Side-chain swaps in a nanobody directed at a Cof-type hydrolase

The target is a Cof-type HAD-IIB family hydrolase from Eubacteriales, or possibly one domain of it: MAAIFFDIDGTLLDREHKIEDSTREGIRQAKENGHQVFLNSGRTKAYIHDPNLLSMEFDGILCGCGTHVIYHGQDIVYHQLSRELAEKTVDICYRHELPLIMEGRHWLYMDEDMICRDPYGAWLYHKEAPIIRPIRGNSADWECQKFSAAIRGLNYREAAEELSEDYHILDHDGAAMELVPKGYSKATAIRAVCRAAGIDQTETYSFGDGANDVEMLQYAQYGIAMGNSRTPALEAADYITDDIHEAGIYHALQHFQLI

The starting binder is a 120-residue nanobody (VHH): QVQLVETGGGLVQAGGSLRLSCAASGNISSIIVMGWFRQAPGKQRELVAAIWDTGSAGYADSVKGRFTISRDNTKGSVYLQMNSLKPEDTAVYYCAADQRYGRIAKLEYWGRGTQVTVSS

Folding the sequences together gives this model.
């Protein structure tokens, strides 16, 4: 019995938010063979809600870069930042004029006047409107697990230095930095769920495509980079499979005899 | 143990092409992955391309669409066809291989390298 971990964007979902039929069939066959399948994402639970994704009935959802681990519907890890740290982080990012997303269990928190300066943030603000709340003036209701800050074309390095005391900082190809509380990662999430499920680390497989997958790819016994991967994922992987649109997940599952 | 020898490096004009070859010798029967890495002066060594015995291959962002990796499993050889070369491709190119799964950036066997210089 193996545990198989998937990143969402660029691995399970293409740029159009579609899932390949071969991916669905591969995951179905892996589950039929008695393997457990998991999401492992930087997204917090608030915006893991795509019915097409969730219909595949993952055995667990590892989210918020390890700050929230759900196994068979139960929280086995759930960590929020202290209000003090969250306030400090907002202050640092806004002093340096960095657009900011505070990510939580039920809500995403963004201030429109700041987030509109970042094309991705503005797009997300509109896309996720029903779950958006302001950061400023809302501190009593914060559910803060991690942050994402826009950095493309911005002077962010001083802010990053200040934040590195409290966070493990993940760079998204110079476009954004994820601020993950120290002690948490996609790798600690795998460790937590393997302990809960009684699965040996030597029976773990991970699929990823980007720089934020490096820890997961390195930690799993077999790290598998998608053919569409960026260089950091390729360098971290143990195997490179075909492109997401060329049945990459299905082919890798066959190669490792998981299906 | 495996020994790797690169050939095909040299000087080429920008926009030109080169084909690198790497021959493996020794215990080559169980090589599962071969690849090309490069190191420019003052920079860290970086992945260029890697290919498994299955034919599955991956390419660094900087070379996608311009470089093609291929291998001959029976000879234990790997090749890198480099087209549309740029001055930024100037580096020492290293062949690497491994008989075990492991992190692609840290393969076990390495060649001595071959210089590629792209003039503007």
């Amino acid at each position: 019995m193996a545990a198989i971990f998937f990143d969402i964007d660029g691995t399970l979902l293409d740029r159009e938010h579609k899932i390949e039929d071969s991916t669905r069939e591969g995951i179905r066959q892996a589950k039929e063979n008695g393997h457990q399948v998991f999401l492992n994402s930087g997204r917090t639970k608030a915006y893991i809600h795509d019915p097409n994704l969730l219909s595949m009935e993952f055995d667990g959802i590892l989210c918020g870069c390890g700050t929230h681990v759900i196994y068979h519907g139960q929280d086995i890890v759930y960590h929020q930042l202290s209000r003090e740290l969250a306030e400090k982080t907002v202050d640092i990012c806004y002093r340096h004029e960095l657009p900011l997303i505070m990510e939580g269990r039920h809500w995403l928190y963004m201030d429109e006047d700041m987030i509109c300066r970042d094309p991705y943030g503005a797009w997300l603000y509109h896309k996720e409107a029903p779950i958006i709340r302001p950061i400023r003036g809302n501190s009593a209701d914060w559910e803060c697990q991690k942050f994402s800050a826009a950095i493309r074309g911005l002077n962010y390095r001083e802010a990053a230095e200040e934040l590195s005391e409290d966070y493990h900082i993940l760079d998204h190809d110079g476009a954004a930095m994820e601020l993950v509380p120290k002690g948490y990662s996609k790798a600690t999430a795998i460790r937590a769920v393997c302990r809960a499920a009684g699965i040996d680390q030597t029976e773990t497989y991970s699929f990823g495509d980007g720089a934020n997958d490096v820890e997961m790819l390195q930690y799993a016994q077999y790290g598998i980079a998608m053919g569409n991967s960026r260089t950091p994922a390729l360098e971290a992987a143990d195997y490179i499979t075909d492109d997401i649109h060329e049945a990459g997940i299905y082919h890798a599952l066959q190669h490792f005899q998981l299906i | 143990q495996v020994q790797l020898v690169e050939t095909g490096g040299g000087l080429v004009q920008a926009g030109g092409s080169l084909r690198l070859s790497c021959a493996a010798s020794g215990n080559i029967s169980s090589i599962i992955v071969m690849g090309w890495f490069r190191q420019a002066p003052g920079k860290q060594r970086e992945l260029v391309a890697a290919i498994w015995d299955t034919g599955s291959a991956g390419y660094a962002d900087s070379v996608k669409g311009r470089f093609t990796i291929s291998r001959d499993n029976t000879k234990g050889s790997v090749y890198l066809q480099m087209n549309s070369l740029k001055p930024e491709d100037t580096a020492v190119y290293y062949c690497a291989a491994d008989q075990r799964y492991g992190r692609i950036a840290k393969l076990e066997y390495w060649g001595r390298g071959t210089q590629v210089t792209v003039s503007s």

Residues are numbered sequentially along each chain, not by an antibody scheme. All structures and binding outcomes here are computational predictions, and none comes from an assay.

The site lies near the target's C-terminus, mainly along the loops and short helix from G227 to D242, with Q218, Y222, H255 and F256 alongside. The nanobody approaches it with CDR2, CDR3 and part of its framework. Framework L47 rests against target L234 and E235, while framework D61 forms a salt bridge with target R230 and hydrogen bonds with target T231. Each variant makes one swap in the current lead, which is initially the starting binder.

1. Y101→S replaces a CDR3 tyrosine that lies against target Y222, Y239 and F256 and hydrogen-bonds to target H255. Against the current lead, the variant loses heavily on predicted affinity. No reliable pose emerges, but serine is probably too small and polar to cover this aromatic patch.

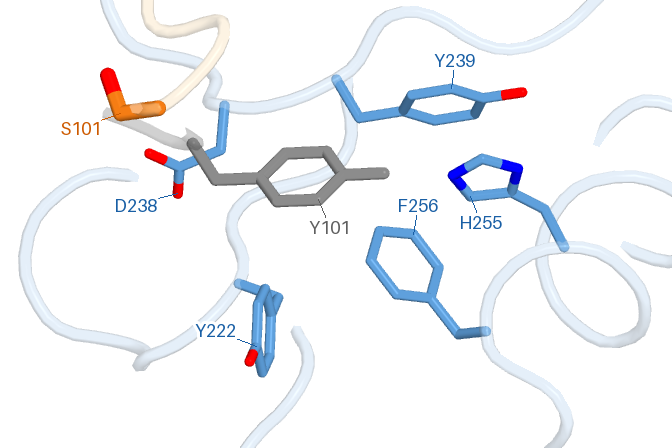
Y101→S, with the old side chain in gray, the new one in orange, and target Y222, D238, Y239, H255 and F256 in blue. Dashes in these pictures mark polar contacts in a single prediction; only those that persist from model to model count as bonds in the text.

2. G58→Y adds a ring at a CDR2 glycine that only grazes target I240. The swap is predicted to be strongly unfavorable for binding. The complex cannot be modelled with confidence, and the glycine's light contact may reflect a lack of room for any side chain.

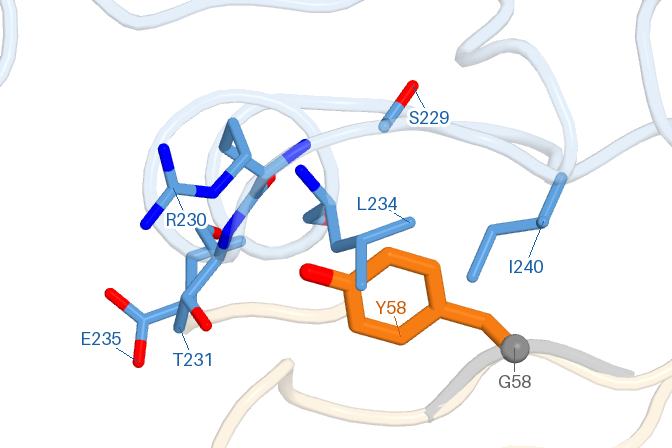
G58→Y laid onto the earlier design's pose, with target S229, R230, T231, L234, E235 and I240.

3. I104→T alters a CDR3 residue that shares a backbone hydrogen bond with target A237 and nestles against target A237 and I240. Given this swap, binding is expected to be diminished. The new pose is uncertain. Threonine keeps the branched shape, so its hydroxyl is the likely liability in these nonpolar surroundings.

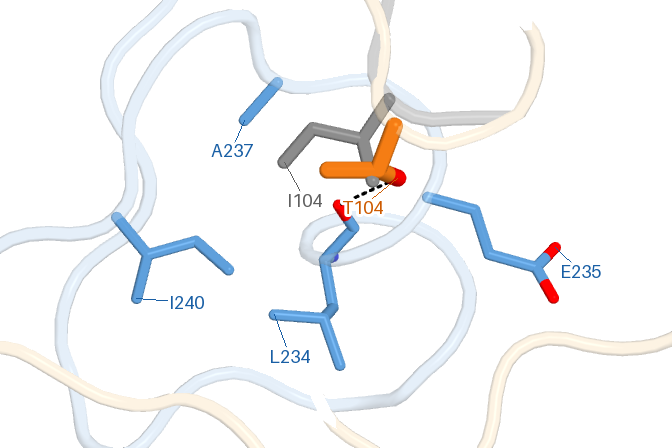
I104→T beside target L234, E235, A237 and I240.

4. G102→D places an acid at a CDR3 glycine that brushes target A237 and D238. The variant falls far behind the current lead on predicted affinity. There is no dependable structure to inspect, though repulsion from the negatively charged target D238 is a plausible cause.

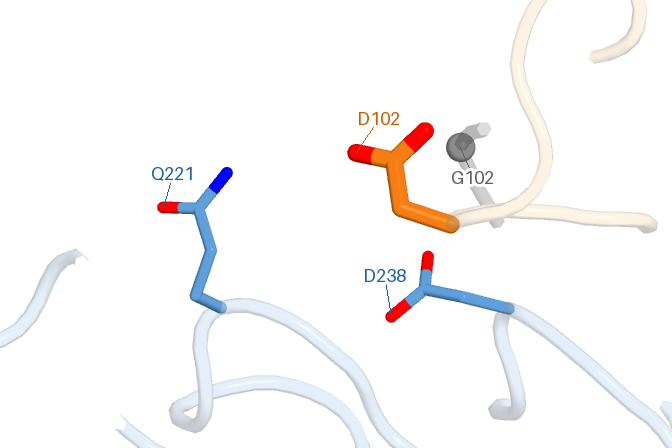
G102→D laid onto the earlier design's pose, with target Q221 and D238.

5. Y59→R exchanges a CDR2 tyrosine in marginal contact with target L234. The swap has no clear effect on predicted binding, and the lead is unchanged. Arginine makes the same faint contact, suggesting that this side chain contributes little to the interface.

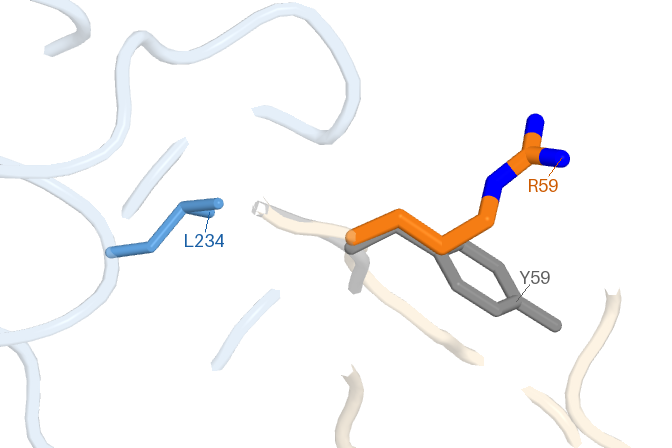
Y59→R near target L234.

6. I104→Y puts a large aromatic residue where isoleucine meets target A237 and I240. Binding is expected to be greatly diminished. The nanobody has no well-defined placement, probably because the ring cannot fit where the two backbones run close together.

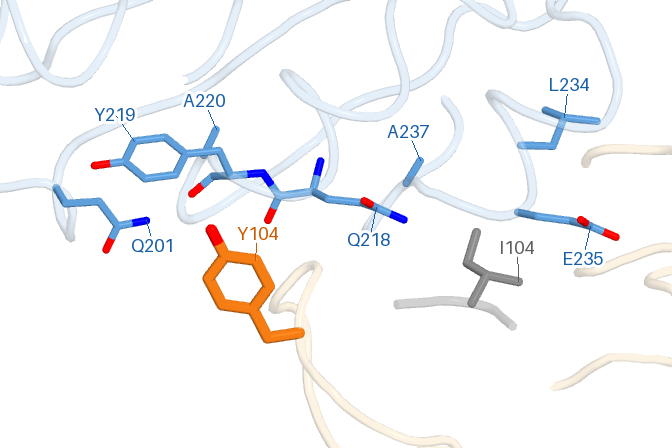
I104→Y laid onto the earlier design's pose, with target residues including Q218, L234, E235 and A237.

7. I104→V shortens the same side chain, next to target A237 and I240, by one carbon. The variant wins on predicted affinity and becomes the current lead. Valine retains the backbone hydrogen bond to target A237, although its side chain makes less contact. The contacts alone do not explain the gain, but a compact nonpolar residue may let the loop settle more easily.

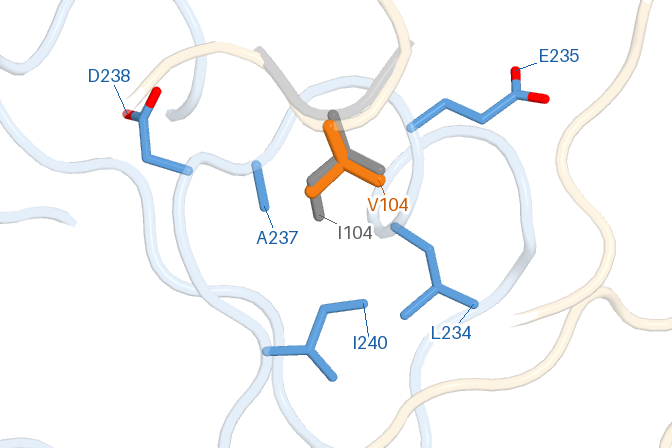
I104→V among target L234, E235, A237, D238 and I240.

8. E108→K reverses the charge of a CDR3 residue with no persistent target contact. The swap is computed to be roughly neutral for binding and is not kept. Lysine also stays clear of the target, which probably makes charge unimportant here.

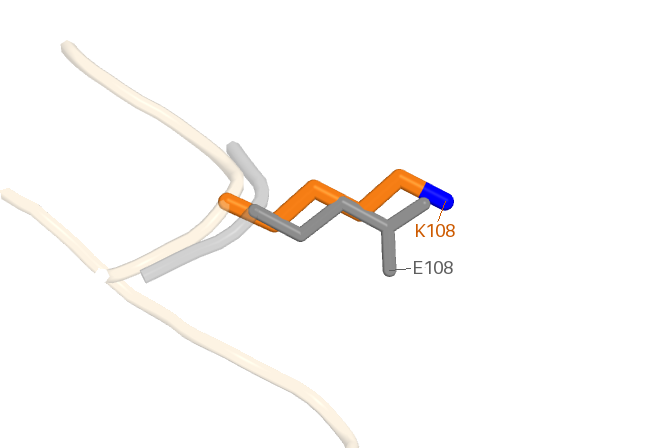
E108→K, with no target residue close enough to draw.

9. G102→Y installs a ring at the glycine bordering target A237 and D238. Binding is expected to be essentially unaltered, so glycine stays. Tyrosine skims the same two residues. The position appears to accept bulk, which points to charge rather than size as the trouble with aspartate.

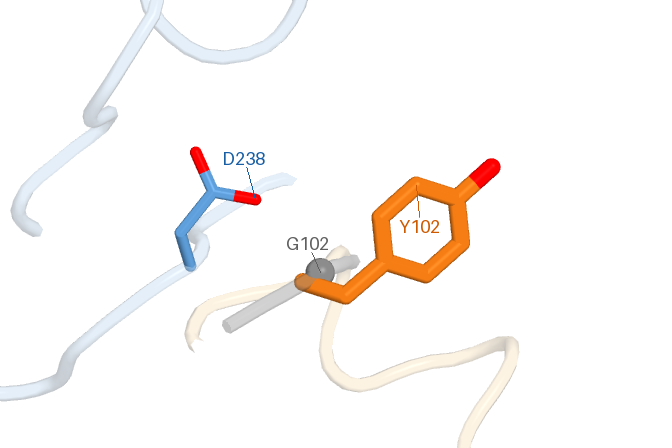
G102→Y next to target D238.

10. L107→M changes a CDR3 leucine that makes no lasting contact with the target. Against the current lead, the variant loses on predicted affinity. Methionine makes no lasting contact either, so the interface offers no explanation, although an effect on loop shape is possible.

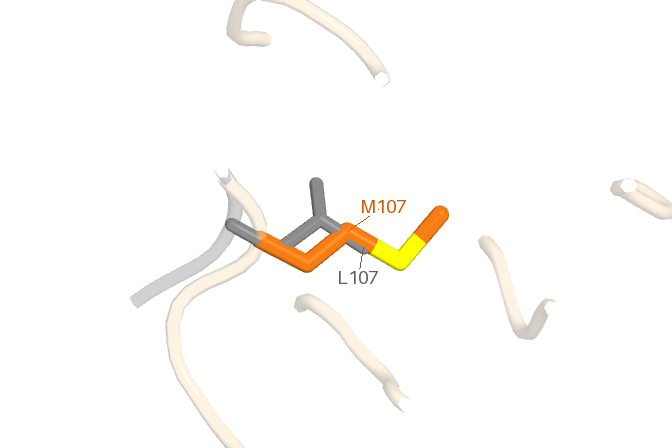
L107→M, with no target residue near enough to be shown.

11. W52→F reduces the size of a CDR2 aromatic residue lying against target Y239 and I240. The swap is predicted to be strongly favorable and joins V104 in the current lead. Phenylalanine keeps both contacts and adds target D238. Binder S56 gains a hydrogen bond to target Y239, and binder Y101 now also meets target D238. The smaller ring seems to let neighboring residues seat more closely.

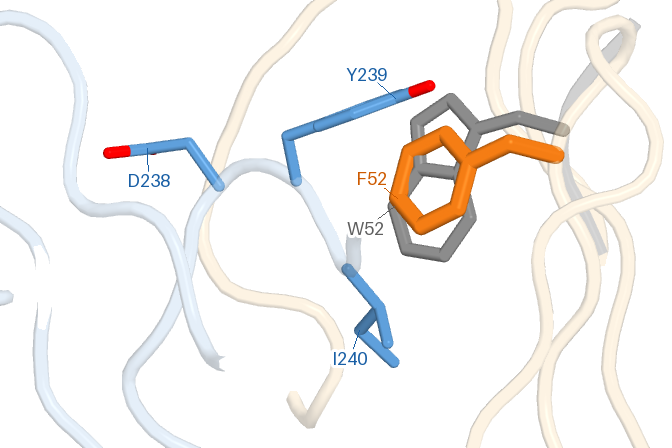
W52→F with target D238, Y239 and I240.

12. F52→N substitutes a small amide for the ring that covers target D238, Y239 and I240. Given this swap, binding is expected to be sharply diminished. Asparagine touches target Y239 and hydrogen-bonds to it and to the backbone of target I240. Binder S56 gains a bond to target D242, and binder R103 a contact with target A236. However, binder T54 and S56 both lose their bonds to target Y239, and T54 parts from target H255. The new polar contacts apparently cannot replace the ring and the network around it.

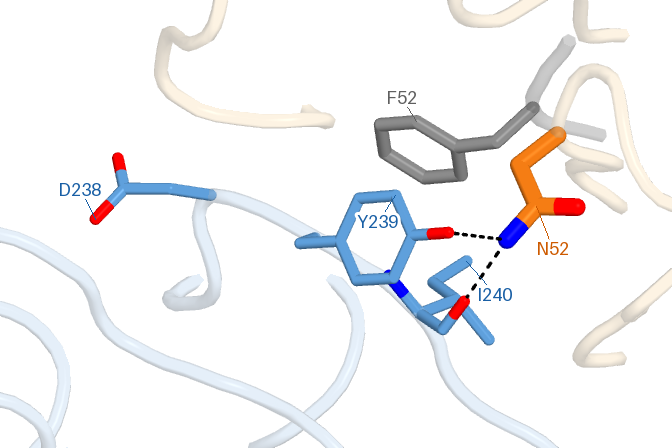
F52→N with target D238, Y239 and I240.

13. Y101→L replaces the tyrosine that now contacts target Y222, D238, Y239 and F256 and hydrogen-bonds to target H255. The variant roughly ties with the current lead on predicted affinity and is not adopted. Leucine retains only target Y222 and F256, and binder F52 loses contact with target D238. Taken with the serine variant, this suggests that hydrophobic cover matters more here than the hydrogen bond.

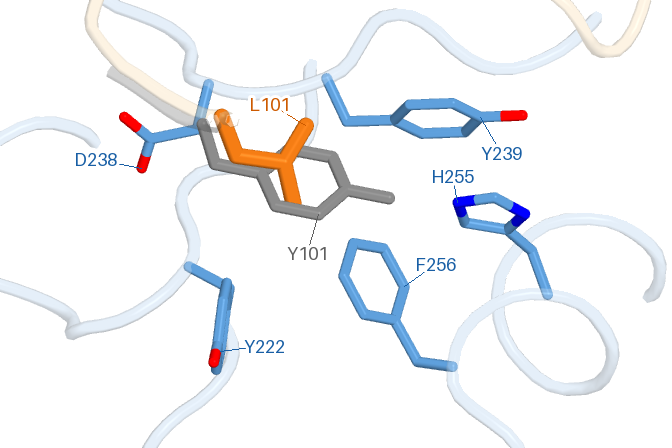
Y101→L facing target Y222, D238, Y239, H255 and F256.

14. F52→Y adds a hydroxyl to the ring resting on target D238, Y239 and I240. The swap is predicted to be unfavorable for binding. Tyrosine stays against target Y239 and I240 and hydrogen-bonds to the backbone of target D238. Binder Y101 trades packing against target D238 for target H255, binder R103 reaches target A236, and binder A105 loses its backbone bond to target E235. Accommodating the hydroxyl may displace CDR3 at a net cost.

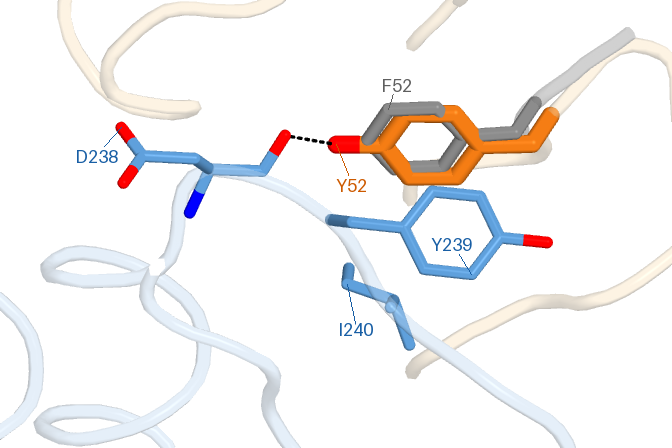
F52→Y with target D238, Y239 and I240.

15. A105→V enlarges a CDR3 alanine that sits against target E235 and pairs with it backbone to backbone. Binding is expected to be much diminished. No trustworthy pose results, but a branched side chain plausibly crowds this close approach.

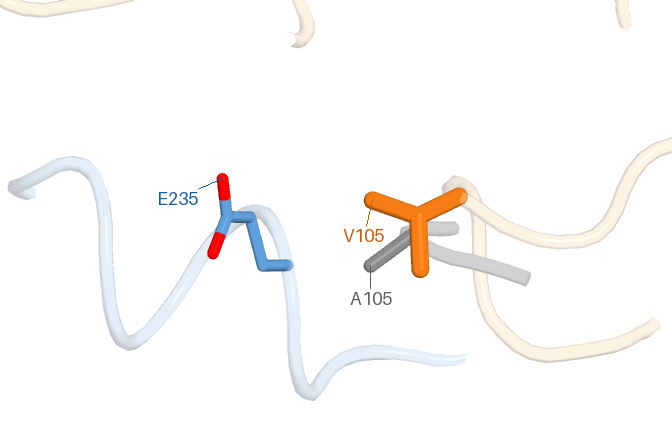
A105→V beside target E235.

16. G102→K introduces a positive charge at the glycine, whose backbone hydrogen-bonds to target D238 in the current lead. The variant about ties on predicted affinity and is set aside. Lysine has only glancing contact with target A237 and D238, without that hydrogen bond or a salt bridge. An opposite charge nearby does not seem sufficient for a gain.

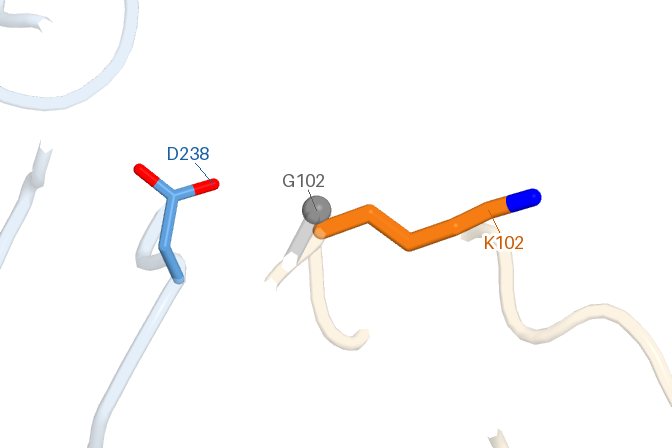
G102→K next to target D238.

17. G58→A adds a methyl group to the CDR2 glycine, which now lightly touches target L234 and I240. The swap is predicted to be strongly unfavorable. Alanine presses against both residues, and binder S56 gains a hydrogen bond to target D242 but loses those to target Y239 and I240. Binder A105 also loses its backbone bond to target E235. Even a methyl appears to wedge the surfaces out of alignment, consistent with the tyrosine variant at this position.

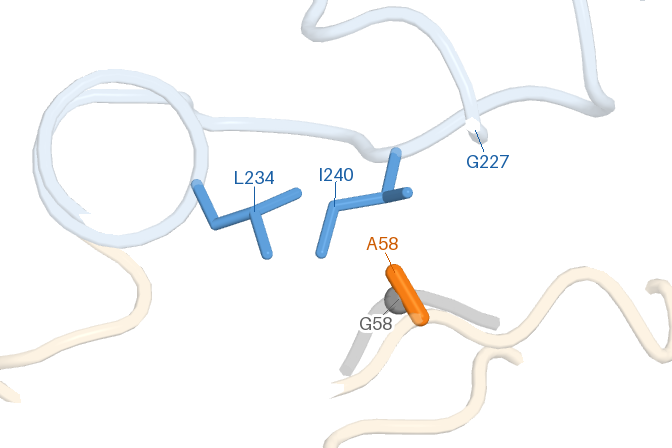
G58→A with target G227, L234 and I240.

The best design overall is W52→F + I104→V. It has a confidently modelled interface and is predicted to bind far better than the starting nanobody. Its sequence is: QVQLVETGGGLVQAGGSLRLSCAASGNISSIIVMGWFRQAPGKQRELVAAIFDTGSAGYADSVKGRFTISRDNTKGSVYLQMNSLKPEDTAVYYCAADQRYGRVAKLEYWGRGTQVTVSS

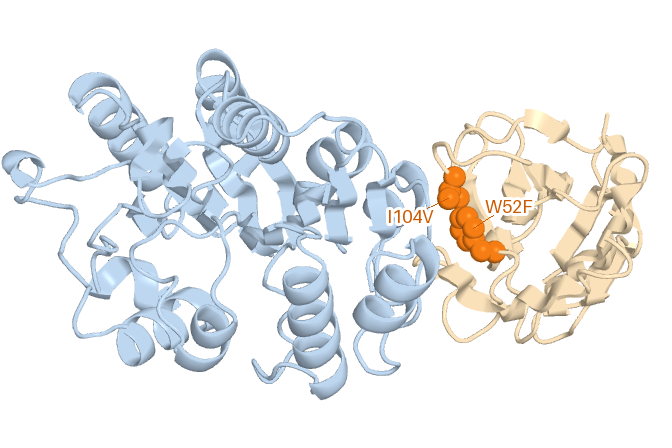
The final complex, with the target in pale blue, the binder in pale orange, and the side chains changed by W52→F + I104→V as orange spheres.

The predictions favor a binder that fits closely along target L234 to I240. At binder position 52 they prefer phenylalanine, spread over target D238, Y239 and I240, to a larger ring, a hydroxylated ring or a small amide. Binder positions 104 and 105 pair with the target backbone at A237 and E235, and fare best with compact nonpolar residues, valine and alanine respectively. Binder position 101 appears to need a sizeable hydrophobic group, tyrosine or leucine, over target Y222 and F256. Binder L47, T54, S56, D61, K64 and R103 complete the modelled interface, but their preferences are untested.

The predictions disfavor replacing glycine at binder position 58, adding bulk at 104 or 105, placing a small polar residue at 52, 101 or 104, and putting aspartate at 102. They also prefer leucine to methionine at 107, for reasons that remain unclear. The swaps at 59 and 108, and tyrosine or lysine at 102, make little difference. At this site, the predicted gains come from modestly trimming hydrophobic side chains, while a new contact that disturbs its neighbors can cost more than it adds.